Engineer: The target is the Fe2+ transport system protein FeoA from the Terrabacteria group: MTLDQLPRASSAVVIALDSAGAERLRLMDLGILPGTEVRADLTSPLGDPTAYLVRGSLIVLRRTQARAIHVELAAT

The starting nanobody, numbered sequentially, is: ELQLVESGGGLVQAGGSLTVSCAASGSIASIDLMGWSRQAPGKERELVAEIWDDGEAYYADTVKGRFTISRDNAKNTLYLQMNSLKPEDTAMYYCAAGYVMTRPPSPFDYWGQGTQVTVSG

Computed backbone of the complex, before any changes:
Amino acid sequence: MTLDQLPRASSAVVIALDSAGAERLRLMDLGILPGTEVRADLTSPLGDPTAYLVRGSLIVLRRTQARAIHVELAAT
Amino acid sequence: ELQLVESGGGLVQAGGSLTVSCAASGSIASIDLMGWSRQAPGKERELVAEIWDDGEAYYADTVKGRFTISRDNAKNTLYLQMNSLKPEDTAMYYCAAGYVMTRPPSPFDYWGQGTQVTVSG
Repeated sequence: MTLDQLPRASSAVVIALDSAGAERLRLMDLGILPGTEVRADLTSPLGDPTAYLVRGSLIVLRRTQARAIHVELAAT
Repeated sequence: ELQLVESGGGLVQAGGSLTVSCAASGSIASIDLMGWSRQAPGKERELVAEIWDDGEAYYADTVKGRFTISRDNAKNTLYLQMNSLKPEDTAMYYCAAGYVMTRPPSPFDYWGQGTQVTVSG
């Protein structure tokens, strides 16, 4: 699944990034790497963007950016 | 640092129209997202419209079809055209701006001081 599909308050583990170039490097610099746990926190009332909790910090992504991030739901 | 200044608020009759504006100035990188929020006395702040740097816009259901958000990226100016105004649209209207792919405390990092819109029946 892609990160934009992650329900609020759910957690997932990053599998892969489809983005390239500067966007890919920026996401990695923010801590969005394969193996990293992410949690969807708050989505704008208007549906975009969404804040994701990554390593204790909130990172705000547009839906199109989150769609380029592949994740697997965390086991409960 | 980015500053936002709203203008164009005032008193208008129900069914009337009004345009509010927001000028962004200061140390400006390309702003990803701009929006309008409003707060009526005794109510929580409500995000009513947002517009992305590519022109994609979203609206709250309470204002769809009546309000139009637009931005002029060359002037870093945001507009909200409000038509068919109702007394319940009376509020302080705040301009907001934000960036994505950053570590902000919220989707909007910068806010104006607000401009009052009053709709009388």

Analyst: Every structure and binding outcome here is computed, not measured.

Engineer: The binder's CDR3 Met101 nestles among target Glu23, Arg26, Leu27 and Gln65, its backbone hydrogen-bonding to Arg26 and Val60. Should M101V be avoided?

Analyst: Yes, predicted binding drops sharply, and no reliable complex emerges. Short, branched valine probably cannot match methionine's reach toward those helical residues.

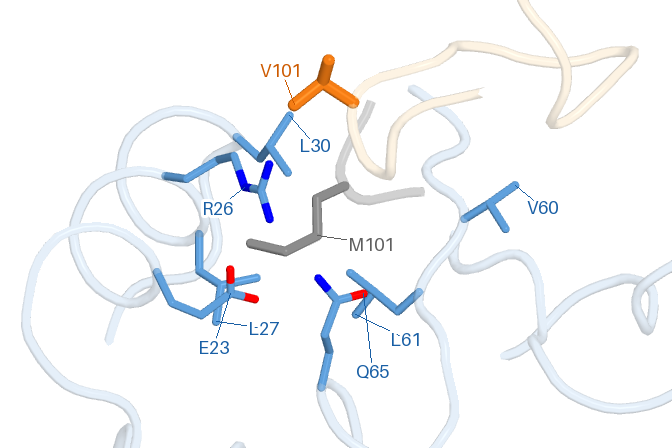
M101V, old side chain gray and new orange, with target Glu23, Arg26, Leu27 and Gln65 in blue. Dashes in these pictures mark polar contacts in a single prediction; the text counts only contacts that most of the models share.

Engineer: CDR2 Trp52 rests against target Asp48, Pro49 and Arg62. Does binding survive W52Y intact?

Analyst: Yes, it is predicted to hold level. Tyrosine loses Pro49 but hydrogen-bonds to Asp48, perhaps an even trade. Only improvements enter the baseline, so Trp52 stays.

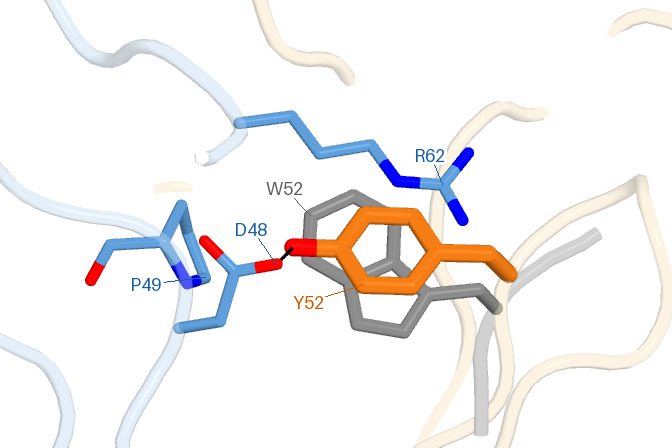
W52Y beside target Asp48, Pro49 and Arg62.

Engineer: CDR3 Pro104 grazes target Leu58. Is P104S expected to keep, gain or lose binding?

Analyst: It is expected to gain, and becomes the baseline. Ser104 forms a backbone hydrogen bond with Leu58, and binder Arg103 adds one to target Asp29. Serine has the backbone NH that proline lacks, which likely permits pairing with the target's strand.

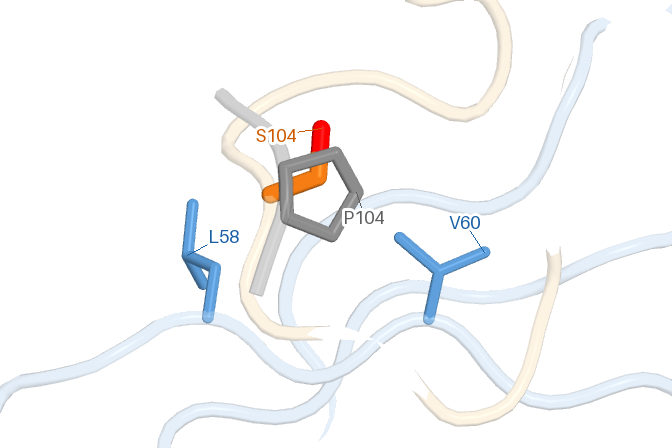
P104S beside target Leu58 and Val60.

Engineer: M101G removes the side chain lying against target Glu23, Arg26, Leu27 and Gln65. How does this mutant stack up against the baseline?

Analyst: Behind it in predicted binding. Only the backbone bond to target Val60 remains at this position, suggesting that side-chain packing matters too.

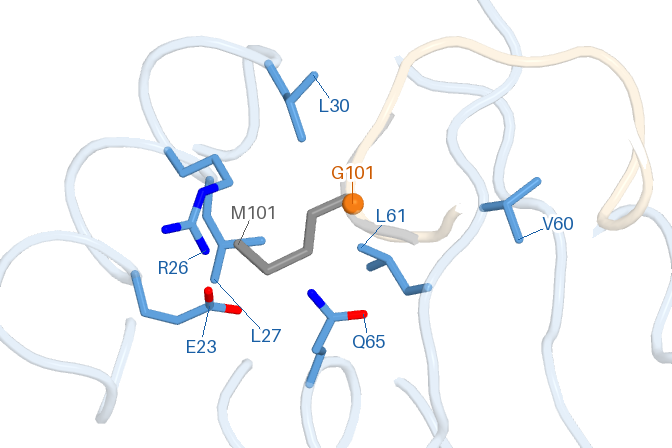
M101G near target Arg26, Leu27 and Val60.

Engineer: CDR2 Asp54 forms a salt bridge with target Arg62. Describe how D54W binds compared with the baseline.

Analyst: Far more weakly, by prediction, with no dependable placement. Tryptophan removes the charge, and its bulk may not fit here.

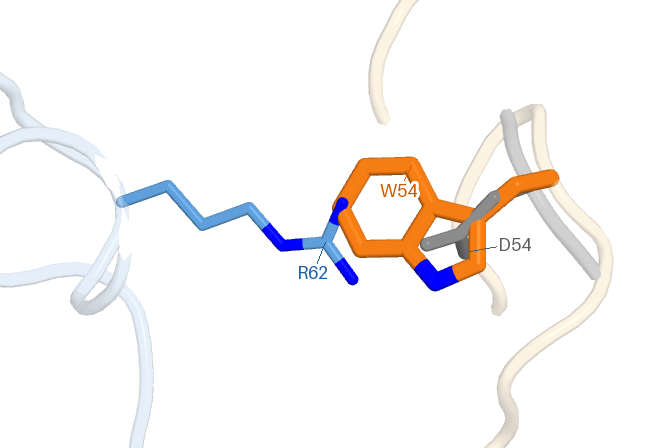
D54W overlaid on the earlier design's pose, beside target Arg62.

Engineer: CDR3 Arg103 touches target Leu30, Ser57 and Ile59, and hydrogen-bonds to the Asp29 and Leu30 backbones. Tell me plainly whether R103P helps or harms.

Analyst: Neither, in the predictions, so Arg103 stays. Those hydrogen bonds vanish, as does binder Asp53's salt bridge to target Arg62, while binder Pro107 reaches target Leu42. Proline still meets Leu30 and Ile59, so that nonpolar contact may suffice.

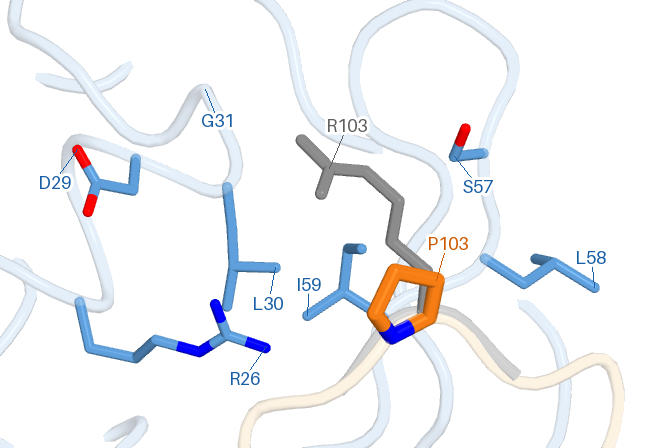
R103P near target Asp29, Leu30, Ser57 and Ile59.

Engineer: D54Q replaces an aspartate paired with target Arg62. Should it be avoided?

Analyst: Not necessarily; it is computed to be neutral, and the baseline stands. Glutamine makes no lasting contact, and binder Asp53 also loses its bridge. This charge seems dispensable, pointing to bulk as tryptophan's problem.

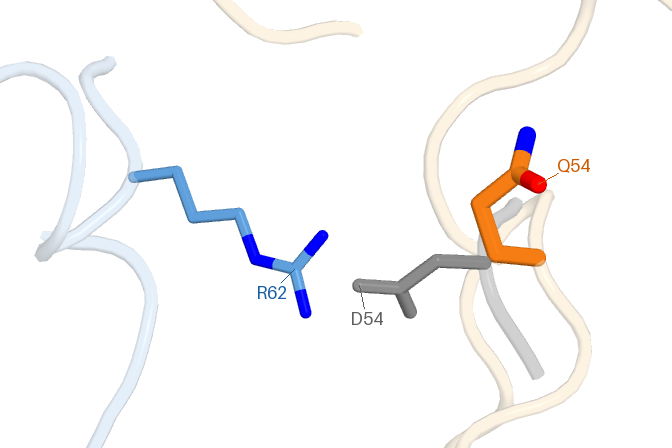
D54Q beside target Arg62.

Engineer: Binder Met101 occupies the target's patch around Leu27, and CDR3 Pro107 touches target Pro49. Does binding survive M101D with P107F intact?

Analyst: No, modelled binding weakens greatly, leaving no credible complex. Burying a charge or enlarging position 107 could be responsible; neither mutation is isolated.

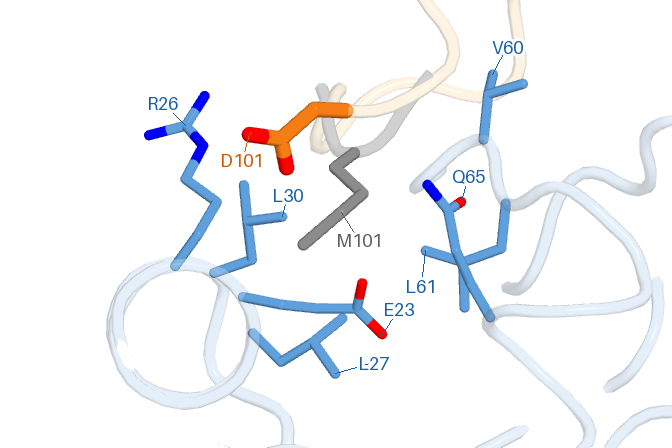
M101D overlaid on the earlier design's pose, near target Glu23, Arg26 and Leu27.

Engineer: CDR2 Glu50 hydrogen-bonds to target Ser44 and touches Leu46; CDR3 Val100 contacts target Val60 and Leu61. Is E50V with V100S expected to keep, gain or lose binding?

Analyst: A large loss is expected. Val50 retains only Leu46, while Ser100 trades its nonpolar contacts for a hydrogen bond to target Gln65. Serine may suit that hydrophobic strand poorly, but either mutation could be costly.

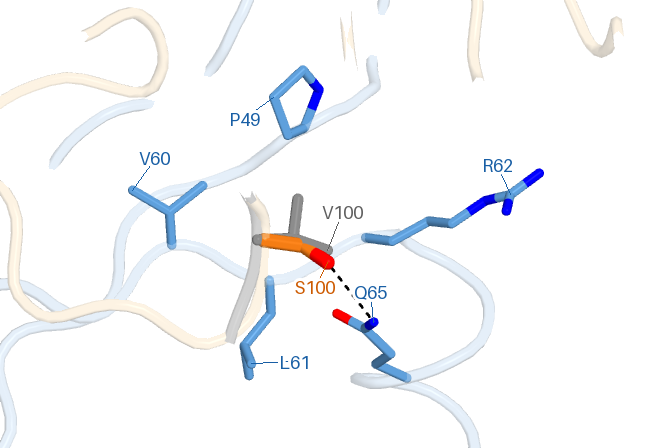
V100S near target Val60, Leu61 and Gln65.

Engineer: W52D removes the ring lying against target Asp48, Pro49 and Arg62. How does it stack up against the baseline?

Analyst: Far behind in predicted binding, without a trustworthy pose. Unlike tyrosine, aspartate offers no broad aromatic face, and it may repel Asp48.

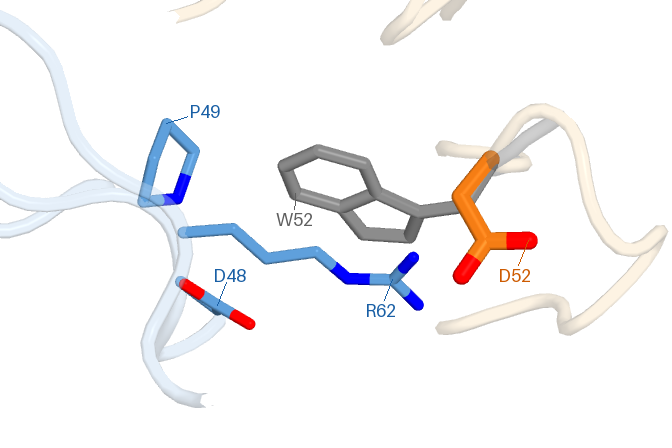
W52D overlaid on the earlier design's pose, near target Asp48, Pro49 and Arg62.

Engineer: M101E puts glutamate where methionine meets target Glu23, Arg26, Leu27 and Gln65. Describe its binding compared with the baseline.

Analyst: It is predicted to be much weaker, and no convincing arrangement appears. Glutamate has similar length, but its charge probably sits badly beside Leu27 and Glu23.

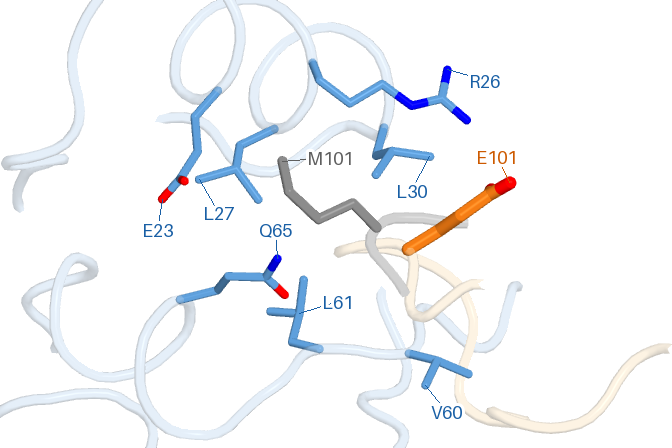
M101E overlaid on the earlier design's pose, near target Glu23, Arg26 and Leu27.

Engineer: In CDR2, Glu56 pairs with target Arg62 and Tyr58 leans on target Leu46. Tell me plainly whether E56D with Y58D helps or harms.

Analyst: It helps predicted binding, and both mutations join the baseline. Each aspartate keeps its predecessor's contact, while binder Glu50 and Arg103 lose hydrogen bonds to target Ser44 and Leu30, respectively. The contacts do not explain the gain, and neither mutation can be credited alone.

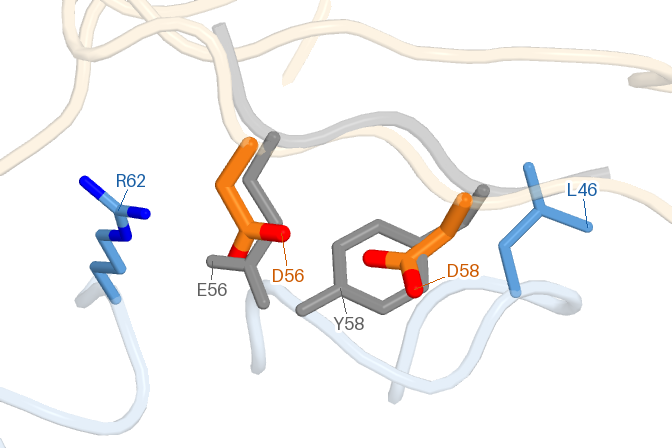
E56D and Y58D beside target Leu46 and Arg62.

Engineer: CDR2 Tyr59 only brushes target Leu46. Should Y59V be avoided?

Analyst: Not necessarily; modelled binding is about level. Valine is equally peripheral, which probably explains the tolerance. Tyr59 stays.

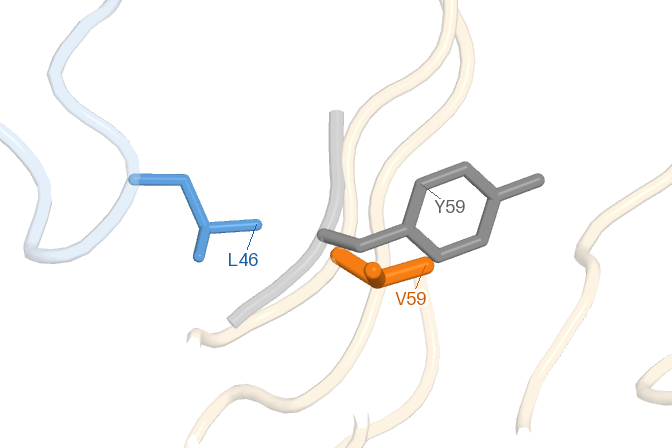
Y59V near target Leu46.

Engineer: CDR3 Tyr99 skims target Val60, and binder Met101 fills the target's Leu27 patch. Does binding survive Y99W with M101W intact?

Analyst: No, it is predicted to weaken severely. Trp99 has no consistent contact; Trp101 keeps methionine's neighbors but loses the backbone bond to target Arg26. Crowding is plausible, though the two effects cannot be separated.

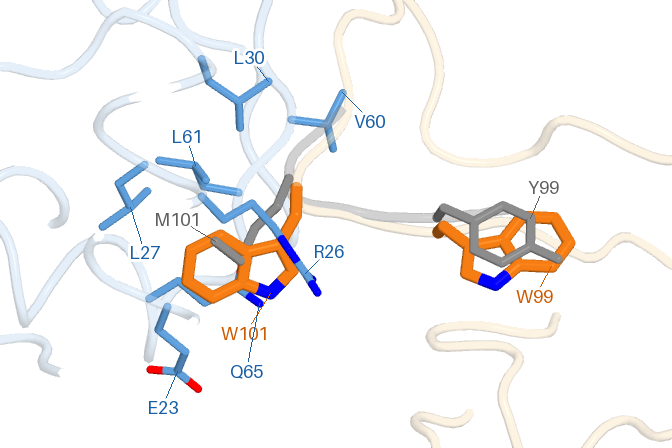
M101W and Y99W with target Arg26, Leu27 and Val60.

Engineer: Binder Pro107 sits against target Pro49. Is P107R expected to keep, gain or lose binding?

Analyst: It is expected to lose heavily. Arginine touches target Pro45 and hydrogen-bonds to Thr50. Other contacts appear too, but binder Leu33 and Trp52 leave Pro49, and Trp52 also leaves target Asp48. The long side chain seems to shift the binder along this target loop.

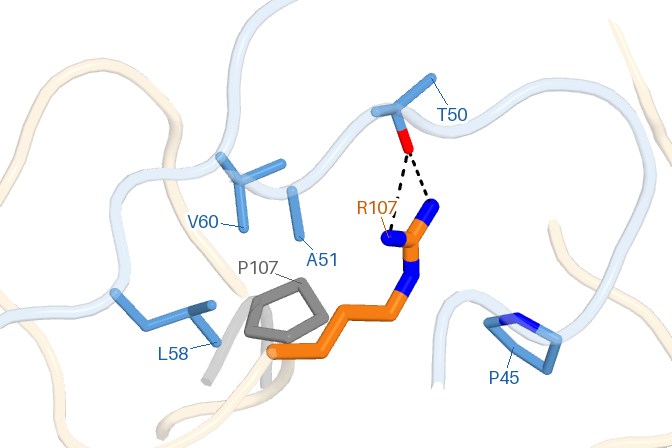
P107R, with the old binder overlaid on the new pose, near target Pro45 and Thr50.

Engineer: Binder Glu50 now touches only target Leu46. How does E50D stack up against the baseline?

Analyst: Ahead in predicted binding, so it is carried forward. Asp50 also touches Leu46. A shorter acid may fit more comfortably, but the contacts reveal no cause.

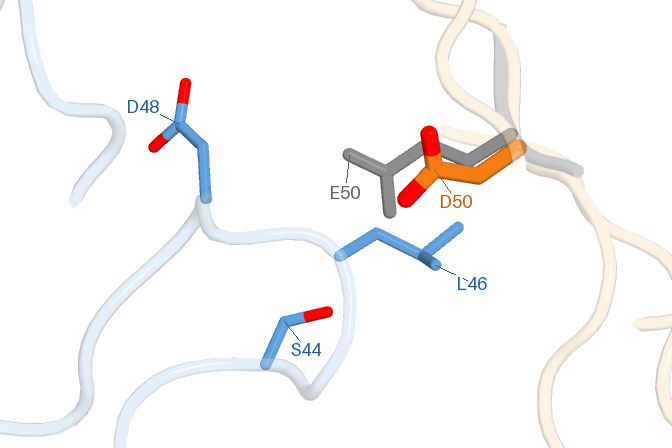
E50D near target Ser44, Leu46 and Asp48.

Engineer: CDR3 Thr102 shares a backbone hydrogen bond with target Val60. Describe how T102Y binds compared with the baseline.

Analyst: Much more weakly, as modelled. Tyrosine keeps that bond, touches target Arg26, Leu30 and Leu61, and hydrogen-bonds to Gln65. However, binder Met101 loses its contact with target Glu23 and its bond to Arg26, and binder Asp56 and Asp58 approach the like-charged target Asp48. The ring probably disturbs more than it adds.

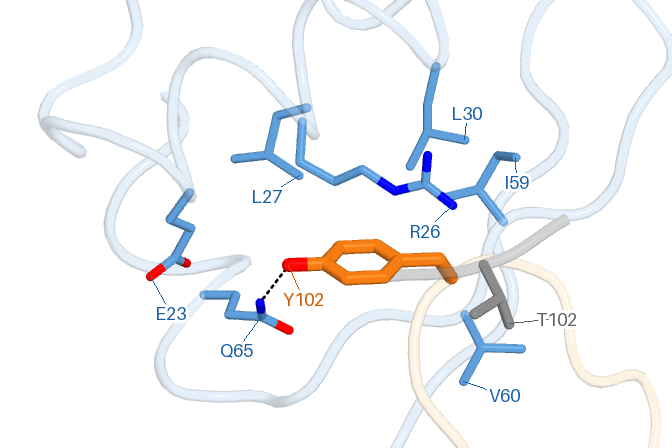
T102Y near target Arg26, Leu30, Val60 and Gln65.

Engineer: Which design is best overall?

Analyst: The one carrying E50D, E56D, Y58D and P104S. It is predicted to bind far better than the start, with moderate confidence in its interface: ELQLVESGGGLVQAGGSLTVSCAASGSIASIDLMGWSRQAPGKERELVADIWDDGDADYADTVKGRFTISRDNAKNTLYLQMNSLKPEDTAMYYCAAGYVMTRSPSPFDYWGQGTQVTVSG

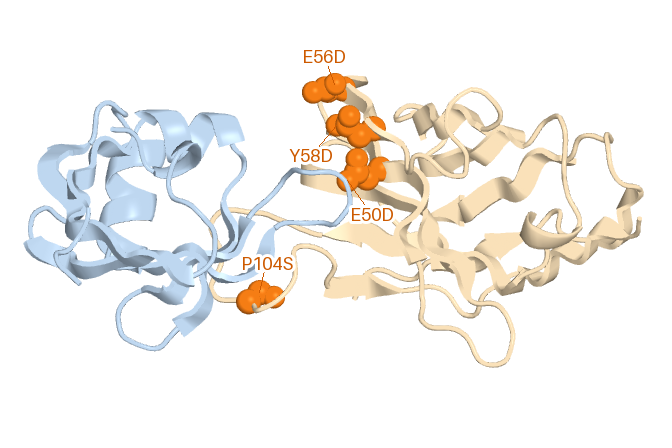
The final complex, target pale blue and binder pale orange, with side chains changed from the start as orange spheres.

Engineer: What does this target want from a binder?

Analyst: The predictions favor a CDR3 whose backbone pairs with the target's strand at Leu58 and Val60, with serine rather than proline at binder position 104. Flexible, uncharged Met101 beats every replacement tried against the target's helical patch. Compact Thr102 and Pro107 are worth keeping, as is probably nonpolar Val100, while either arginine or proline at 103 covers target Leu30 and Ile59.

In CDR2, they favor an aromatic residue at 52 against target Asp48 and Arg62, and short acids at 50 and, as a pair, at 56 and 58. Position 54 can give up its charge, and 59 tolerates valine. They argue against shrinking Met101, placing an acid at 52 or 101, and adding bulk at 54, 102 or 107, even when the larger residue makes new contacts.